Biochemist: The target is a thioesterase domain-containing protein from the Rhizobium/Agrobacterium group: MVKKERDDVMETVVGLRDAGVTGRMNNSALLALAEEALARFWQARPTMENEPDFRPTKFECRLYGALKPGDLLRFTVTVDKIGGKSAGFAVAVECNKAHAADIEIVWTAVHPQTAEPVALPEELRDWLYQYLP

The starting nanobody, numbered sequentially along its chain, is: QVQLQESGGGLVQAGGSLRLSCAASGSILRIIDMGWYRQAPGKQRELVAAIASSGITEYANSVKGRFTISRDNAANTVYLQMNSLKPEDTAVYYCNVFALTLSGGIRPYWGQGTQVTVSS

Structure prediction before any mutation:
Amino acid sequence: MVKKERDDVMETVVGLRDAGVTGRMNNSALLALAEEALARFWQARPTMENEPDFRPTKFECRLYGALKPGDLLRFTVTVDKIGGKSAGFAVAVECNKAHAADIEIVWTAVHPQTAEPVALPEELRDWLYQYLP
Amino acid sequence: QVQLQESGGGLVQAGGSLRLSCAASGSILRIIDMGWYRQAPGKQRELVAAIASSGITEYANSVKGRFTISRDNAANTVYLQMNSLKPEDTAVYYCNVFALTLSGGIRPYWGQGTQVTVSS
Repeated sequence: MVKKERDDVMETVVGLRDAGVTGRMNNSALLALAEEALARFWQARPTMENEPDFRPTKFECRLYGALKPGDLLRFTVTVDKIGGKSAGFAVAVECNKAHAADIEIVWTAVHPQTAEPVALPEELRDWLYQYLP
Repeated sequence: QVQLQESGGGLVQAGGSLRLSCAASGSILRIIDMGWYRQAPGKQRELVAAIASSGITEYANSVKGRFTISRDNAANTVYLQMNSLKPEDTAVYYCNVFALTLSGGIRPYWGQGTQVTVSS
């Protein structure tokens, strides 16, 4: 089984537009970047027919320090947990090679038309297991 | 439901330029990421460039300095300006939009693809 290391990593430099009046990165900007990292991770997987939609049902962020414009951020995505109808993703954030934040995002699988929770398809569960630490 | 309209592909000589466009329409609440992927015959689909709602971009190493991705958030449209084209850029180019719909679901949308052919 081949690990897809580049697909699970996103790097960026904190821009001036990411900072508030304090000169520090806004928490909302950090969370948006984590969602973007997860989206790029998700797009790297093989497409399946009749996939469920996903609804974000939890965000959790633990910060270990302030971030500022010019900082190099590295987002690493892993699968944290796999439920019957949900998947939890961990997004670890490094700033200049030091651990800066941990972000959890939980997606619940839903029917595309009814929005009712549905079981994760077996093929998708198998793919997710590749990224479970 | 979301629809993607791609345009701008075609045949061009090496060193030339093309601009691809992709407009997303439908029941969209929020677009998280937009981008372009390409697939040459016998190869896997690969990322070319992506641009997030935040404006943060990513490029494949093979296109850095030659391709520029941009977006018009008001029109839900992503563009790829392809300069200094090389024969190895020949592929079908697919628009990709990762979006939250009004029903509250997150999912990817893929365009039908547009052929780019670069002759030597």

Structural biologist: Every structure and outcome here is computed, so better and worse reflect predicted interfaces, not measured affinities.

Biochemist: The first trial puts aspartate in place of the binder's Pro108, in CDR3.

Structural biologist: The predicted effect is strongly negative. Pro108 rests against target Gln43, whereas the variant cannot be placed reliably. A negative charge may be unwelcome here, or the loop may miss proline's rigidity.

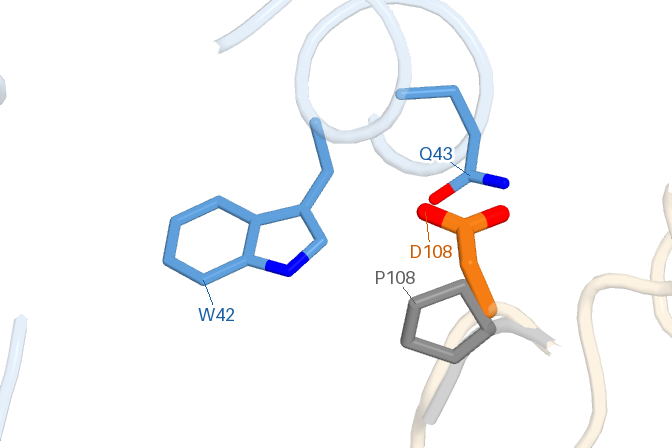
Aspartate in place of Pro108, overlaid on the earlier pose near target Trp42 and Gln43, with old side chains gray, new ones orange and target residues blue. Each close-up shows one of several predicted models, with close polar atoms joined by dashes; the description keeps to bonds found in a majority of the models.

Biochemist: Next come tryptophan in place of Ile32, tyrosine in place of Ala50, arginine in place of Gly104 and valine in place of Ile106.

Structural biologist: The predicted effect is large and negative. Ile32 in CDR1 lies against target Glu35 and Glu36, while Ile106 pairs backbones with target Phe54. Added bulk might crowd the interface, but the variant's position is too uncertain to tell.

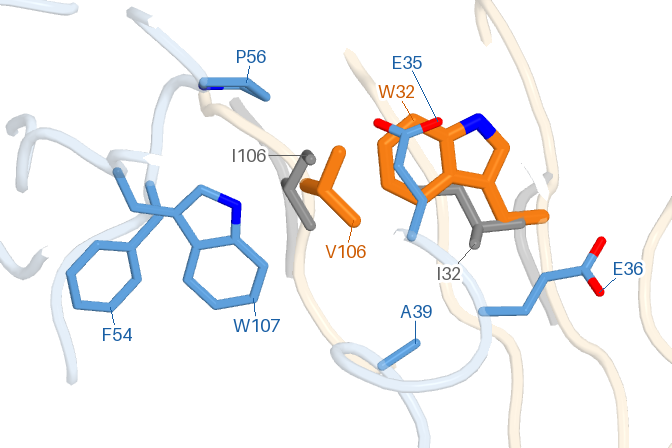
Valine in place of Ile106 and tryptophan in place of Ile32, overlaid on the earlier pose near target Glu35, Glu36, Phe54 and Pro56.

Biochemist: What about phenylalanine in place of Asp33, tyrosine in place of Ser54, proline in place of Ile106 and tyrosine in place of Pro108?

Structural biologist: Sharply negative, with no dependable predicted arrangement. Asp33's salt bridge to target Arg40 is removed, as is the Ser54 hydroxyl that bonds to target Glu36. Proline also lacks a backbone NH, which could disturb the pairing with target Phe54.

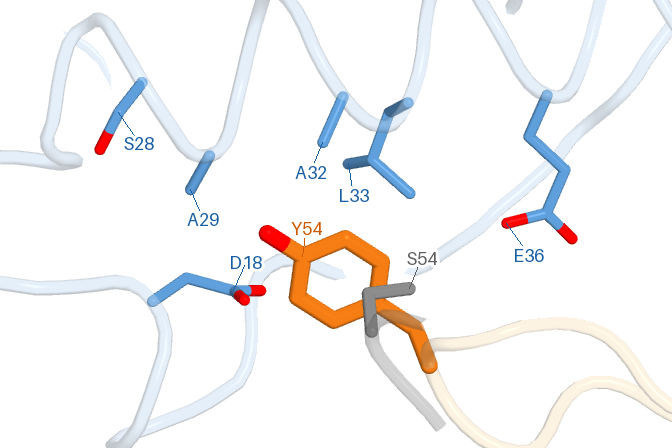
Tyrosine in place of Ser54, near target Ala32, Leu33 and Glu36.

Biochemist: And phenylalanine in place of Leu100, in CDR3?

Structural biologist: The predicted effect is strongly positive. Leucine makes no consistent contact, but phenylalanine reaches target Pro56, and aromatic faces stack well on proline rings. Binder Ile56 also shifts from target Leu33 to Met10. This becomes the best design so far.

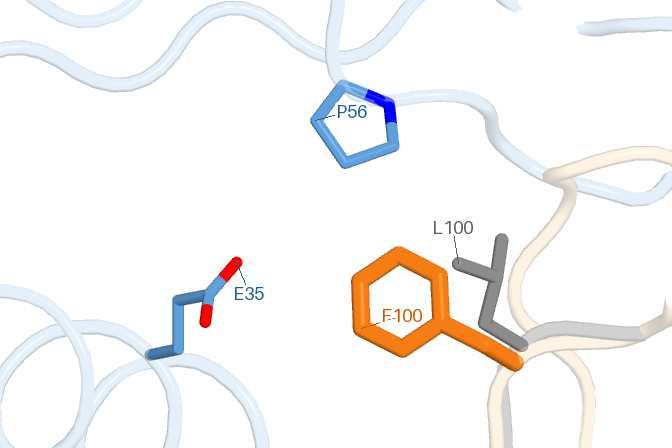
Phenylalanine in place of Leu100, near target Glu35 and Pro56.

Biochemist: With Phe100 kept, the next trial has phenylalanine in place of Asn96 and histidine in place of Gly104.

Structural biologist: The prediction turns heavily negative, and the placement becomes unreliable. Phenylalanine cannot reproduce Asn96's hydrogen bond to target Gln43. Gly104 only grazes target Phe54, Arg55 and Pro56, but the loop may need its flexibility.

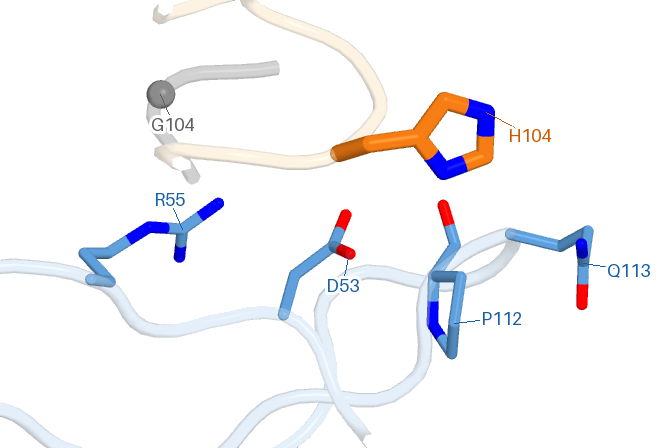
Histidine in place of Gly104, overlaid on the earlier pose near target Asp53, Arg55 and Pro112.

Biochemist: Now arginine in place of Ala52, arginine in place of Ser54, asparagine in place of Glu58 and tryptophan in place of Ile106.

Structural biologist: Together their predicted effect is very negative. Ala52 and Ser54 in CDR2 meet target Glu36, and Ile106 sits against target Pro56 and Trp107. Arginine complements glutamate in charge, but these large residues may not fit; no trustworthy complex emerges.

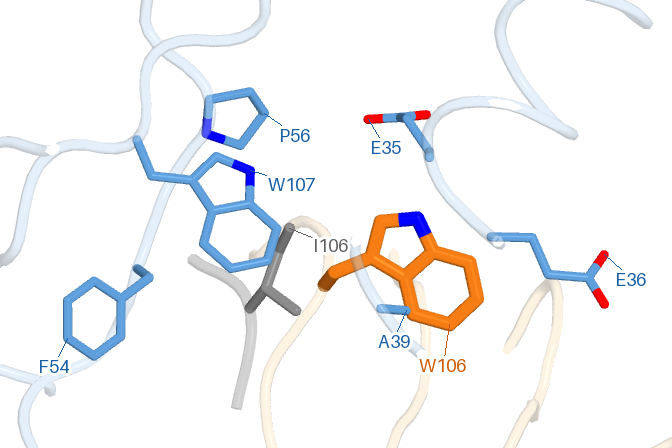
Tryptophan in place of Ile106, near target Phe54, Pro56 and Trp107.

Biochemist: How about arginine in place of Glu58, leucine in place of Phe100, arginine in place of Ser103 and threonine in place of Pro108?

Structural biologist: The predicted effect is strongly negative. Binder Arg58 brings positive charge beside target Arg40, whose salt bridge with Asp33 disappears, and Leu100 surrenders the helpful contact with target Pro56. Arg103 trades a hydrogen bond with target Arg55 for one with Gln113, and Thr108 gains one with target Arg45, apparently without compensating.

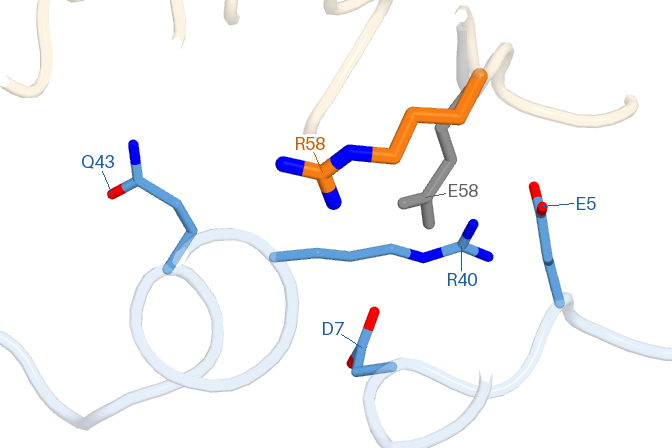
Arginine in place of Glu58, near target Glu5, Asp7 and Arg40.

Biochemist: Then asparagine in place of Ile32, glutamate in place of Asp33, tyrosine in place of Ile56 and aspartate in place of Arg107?

Structural biologist: A large negative effect is predicted, leaving the docking unresolved. Binder Arg107 forms a salt bridge with target Asp53, so aspartate could turn attraction into repulsion. Ile56's fit against target Met10 and Thr12 might suffer too.

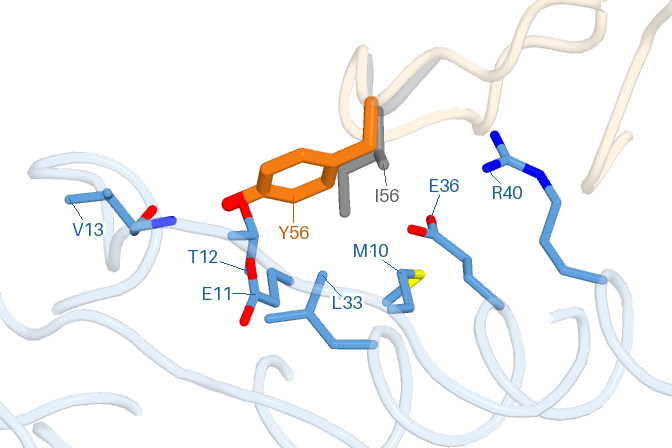
Tyrosine in place of Ile56, overlaid on the earlier pose near target Met10, Thr12 and Arg40.

Biochemist: Consider glutamate in place of Arg30, tyrosine in place of Ile56, aspartate in place of Thr57 and glutamate in place of Gly104.

Structural biologist: That set has a strongly negative predicted effect and no clear binding geometry. Arg30 in CDR1 pairs with target Glu35, which glutamate would probably repel. Tyrosine at 56 recurs, though never alone, so its role is unknown.

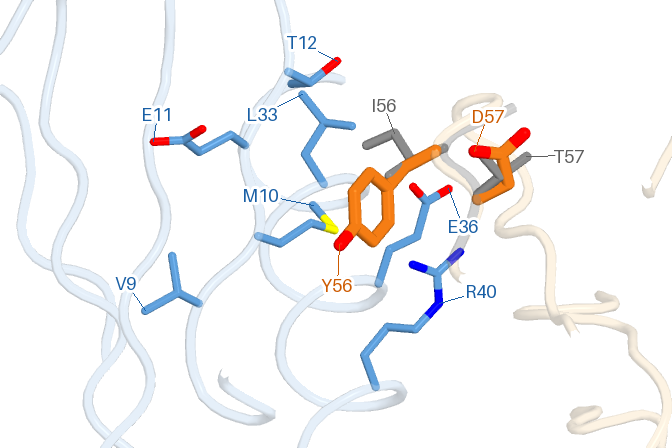
Tyrosine in place of Ile56 and aspartate in place of Thr57, overlaid on the earlier pose near target Met10, Thr12 and Arg40.

Biochemist: What does asparagine in place of Pro108 do alone?

Structural biologist: Its predicted effect is steeply negative, and the complex is poorly defined. Pro108 only brushes target Gln43 in this design, so contacts explain little. Asparagine is neutral, suggesting that loop shape matters in this background.

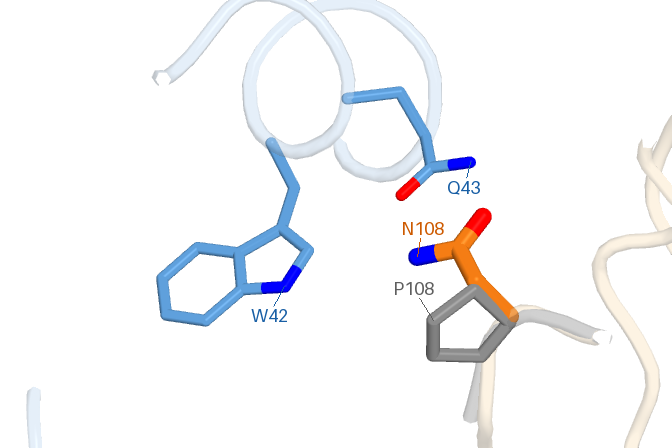
Asparagine in place of Pro108, overlaid on the earlier pose near target Trp42 and Gln43.

Biochemist: Next are tryptophan in place of Tyr59, tyrosine in place of Asn96, leucine in place of Gly105 and phenylalanine in place of Ile106.

Structural biologist: The prediction is strongly negative, without a credible placement. Tyr59 and Gly105 offer little direct contact. Rings might crowd target Gln43 at position 96, or target Pro56 and Trp107 at position 106, but these possibilities cannot be separated.

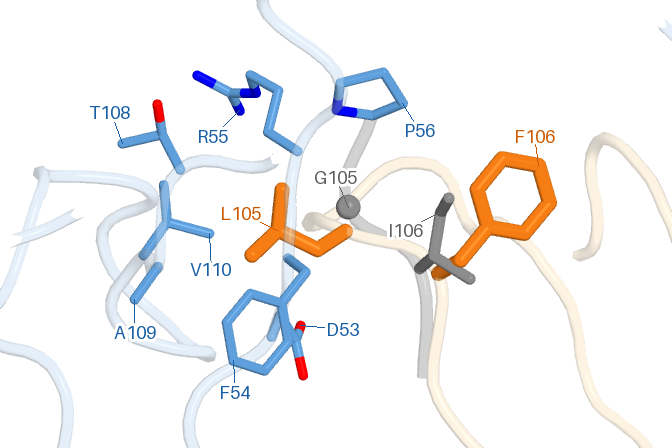
Phenylalanine in place of Ile106 and leucine in place of Gly105, overlaid on the earlier pose near target Phe54, Arg55 and Pro56.

Biochemist: And glycine in place of Asp33, with arginine in place of Gly104?

Structural biologist: Another large negative predicted effect, with the orientation uncertain. Glycine cannot form the salt bridge to target Arg40, while the new arginine could repel target Arg55 or strain the loop. Either substitution might be responsible.

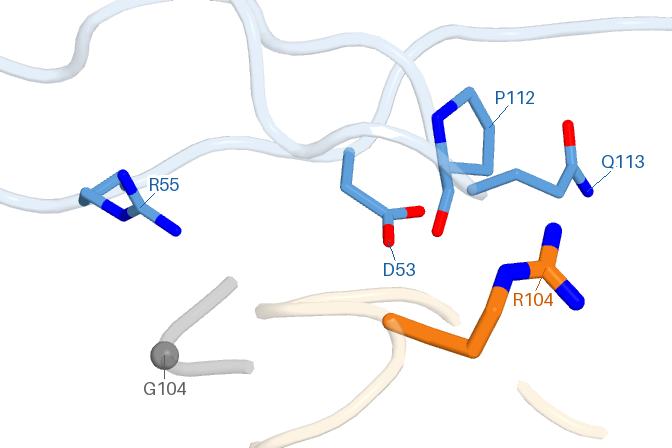
Arginine in place of Gly104, overlaid on the earlier pose near target Asp53, Arg55 and Pro112.

Biochemist: What about serine in place of Asp33, leucine in place of Ala52, asparagine in place of Glu58 and tyrosine in place of Gly105?

Structural biologist: The predicted effect is positive. Where glycine hardly reaches the target, Tyr105 lies against its Arg55, Val110 and Ala115, plausibly burying nonpolar surface. Leu52 maintains contact with target Glu36, and Asn58 settles against target Arg40.

Ser33 gives up the salt bridge and hydrogen-bonds to target Gln43, which loses its contacts with binder Asn96 and Phe98. That bridge therefore seems dispensable here. No substitution earns individual credit, and all four enter the best design so far.

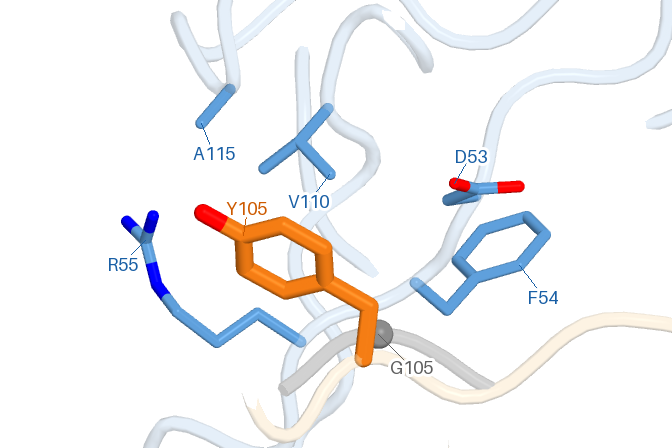
Tyrosine in place of Gly105, near target Arg55, Val110 and Ala115.

Biochemist: From there, phenylalanine in place of Ile32 and asparagine in place of Arg107?

Structural biologist: The predicted effect is severely negative, with no settled binding mode. Asparagine cannot preserve the salt bridge to target Asp53, and a ring may fit poorly where Ile32 meets target Glu36.

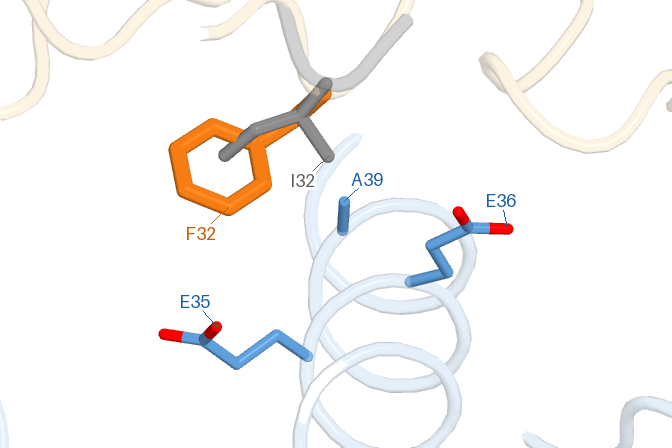
Phenylalanine in place of Ile32, near target Glu35, Glu36 and Ala39.

Biochemist: Now lysine in place of Ser54, tryptophan in place of Asn58, histidine in place of Tyr59 and glutamine in place of Phe98.

Structural biologist: These are strongly negative in the prediction, which cannot locate the binder reliably. Phe98 in CDR3 nestles against target Ala39, Trp42 and Trp107, a hydrophobic patch that glutamine probably suits less well. Ser54's hydroxyl bond to target Glu36 goes too.

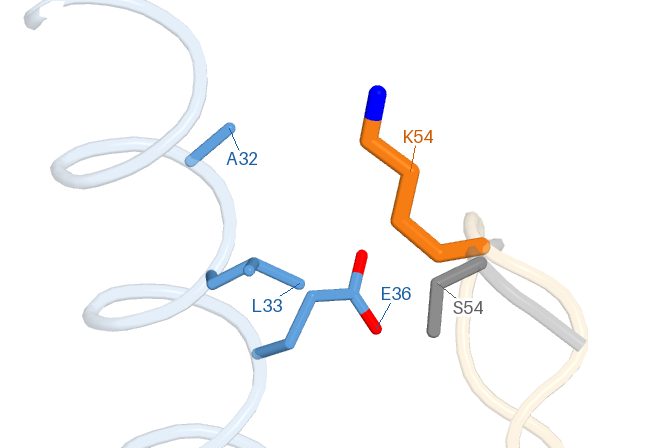
Lysine in place of Ser54, near target Ala32, Leu33 and Glu36.

Biochemist: How do leucine in place of Ile106 and asparagine in place of Pro108 fare?

Structural biologist: Their predicted effect is positive. Leu106 retains the backbone pairing and contacts with target Pro56 and Trp107, and adds packing against target Phe54, perhaps through its different branching. Pro108 skims target Glu51; Asn108 also skims Trp42 and Arg45. Asparagine alone was harmful earlier, so context evidently matters. Both join the best design so far.

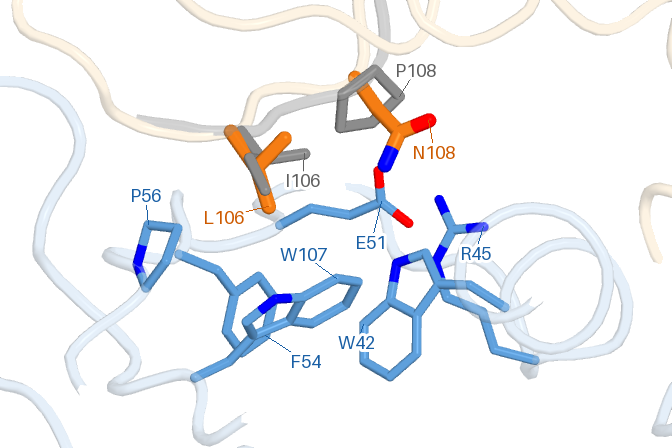
Leucine in place of Ile106 and asparagine in place of Pro108, near target Arg45, Glu51, Phe54 and Trp107.

Biochemist: Then tyrosine in place of Ser54, leucine in place of Tyr59, isoleucine in place of Leu106 and threonine in place of Asn108?

Structural biologist: The predicted effect is negative. Tyr54 leans on target Leu33 and Glu36 and keeps its backbone hydrogen bond, but loses serine's side-chain bond to Glu36. Binder Ile32 loses contact with that glutamate, and Leu59 has no steady partner. Ile106 matches leucine's contacts, while Thr108 gains hydrogen bonds to target Arg45 and Glu51. The losses around Glu36 may outweigh those gains.

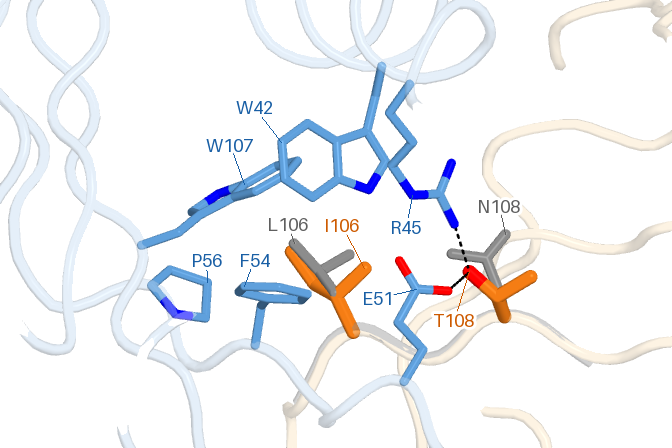
Isoleucine in place of Leu106 and threonine in place of Asn108, near target Arg45, Glu51, Phe54 and Trp107.

Biochemist: And serine in place of Ala50, arginine in place of Leu52, arginine in place of Ser53 and asparagine in place of Arg107?

Structural biologist: A strongly negative effect is predicted, with no convincing complex. Leu52 and Ser53 engage target Glu36, where arginines could be crowded or repelled by target Arg40. Binder Arg107's links to target Asp53 and the Pro112 backbone are also at stake.

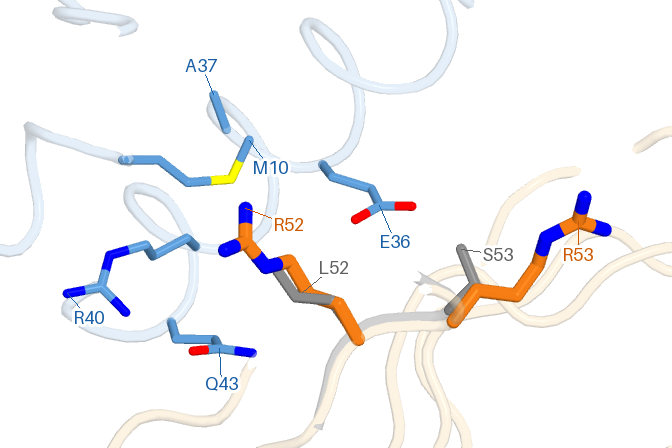
Arginine in place of Leu52 and arginine in place of Ser53, overlaid on the earlier pose near target Glu36 and Arg40.

Biochemist: Which design is best overall?

Structural biologist: The one carrying Ser33, Leu52, Asn58, Phe100, Tyr105, Leu106 and Asn108. Its interface is confidently predicted and far better than the start's. Its sequence is: QVQLQESGGGLVQAGGSLRLSCAASGSILRIISMGWYRQAPGKQRELVAAILSSGITNYANSVKGRFTISRDNAANTVYLQMNSLKPEDTAVYYCNVFAFTLSGYLRNYWGQGTQVTVSS

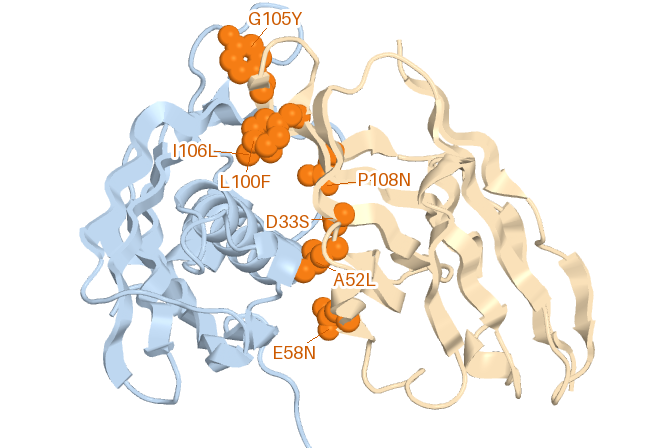
The final complex, with the target pale blue, the binder pale orange and side chains differing from the start as orange spheres.

Biochemist: What does this target want from a binder?

Structural biologist: The predictions favor hydrophobic CDR3 side chains: Phe98 against target Ala39, Trp42 and Trp107, Phe100 on target Pro56, Tyr105 across target Arg55, Val110 and Ala115, and aliphatic Leu106 pairing backbones with target Phe54. Of these, only Phe100's benefit is isolated.

Around them, the predictions favor binder Arg30 and Arg107 opposite target Glu35 and Asp53, small hydroxyl-bearing Ser53 and Ser54 beside target Glu36, aliphatic residues at binder positions 32, 52 and 56, and neutral Asn58 by target Arg40.

They disfavor reversing those salt bridges, adding positive charge near target Arg40, replacing binder Gly104, and putting rings at binder positions 32, 96 or 106, although those warnings come from combined substitutions. Binder position 108 appears to depend on the surrounding sequence, so it is best judged together with its loop.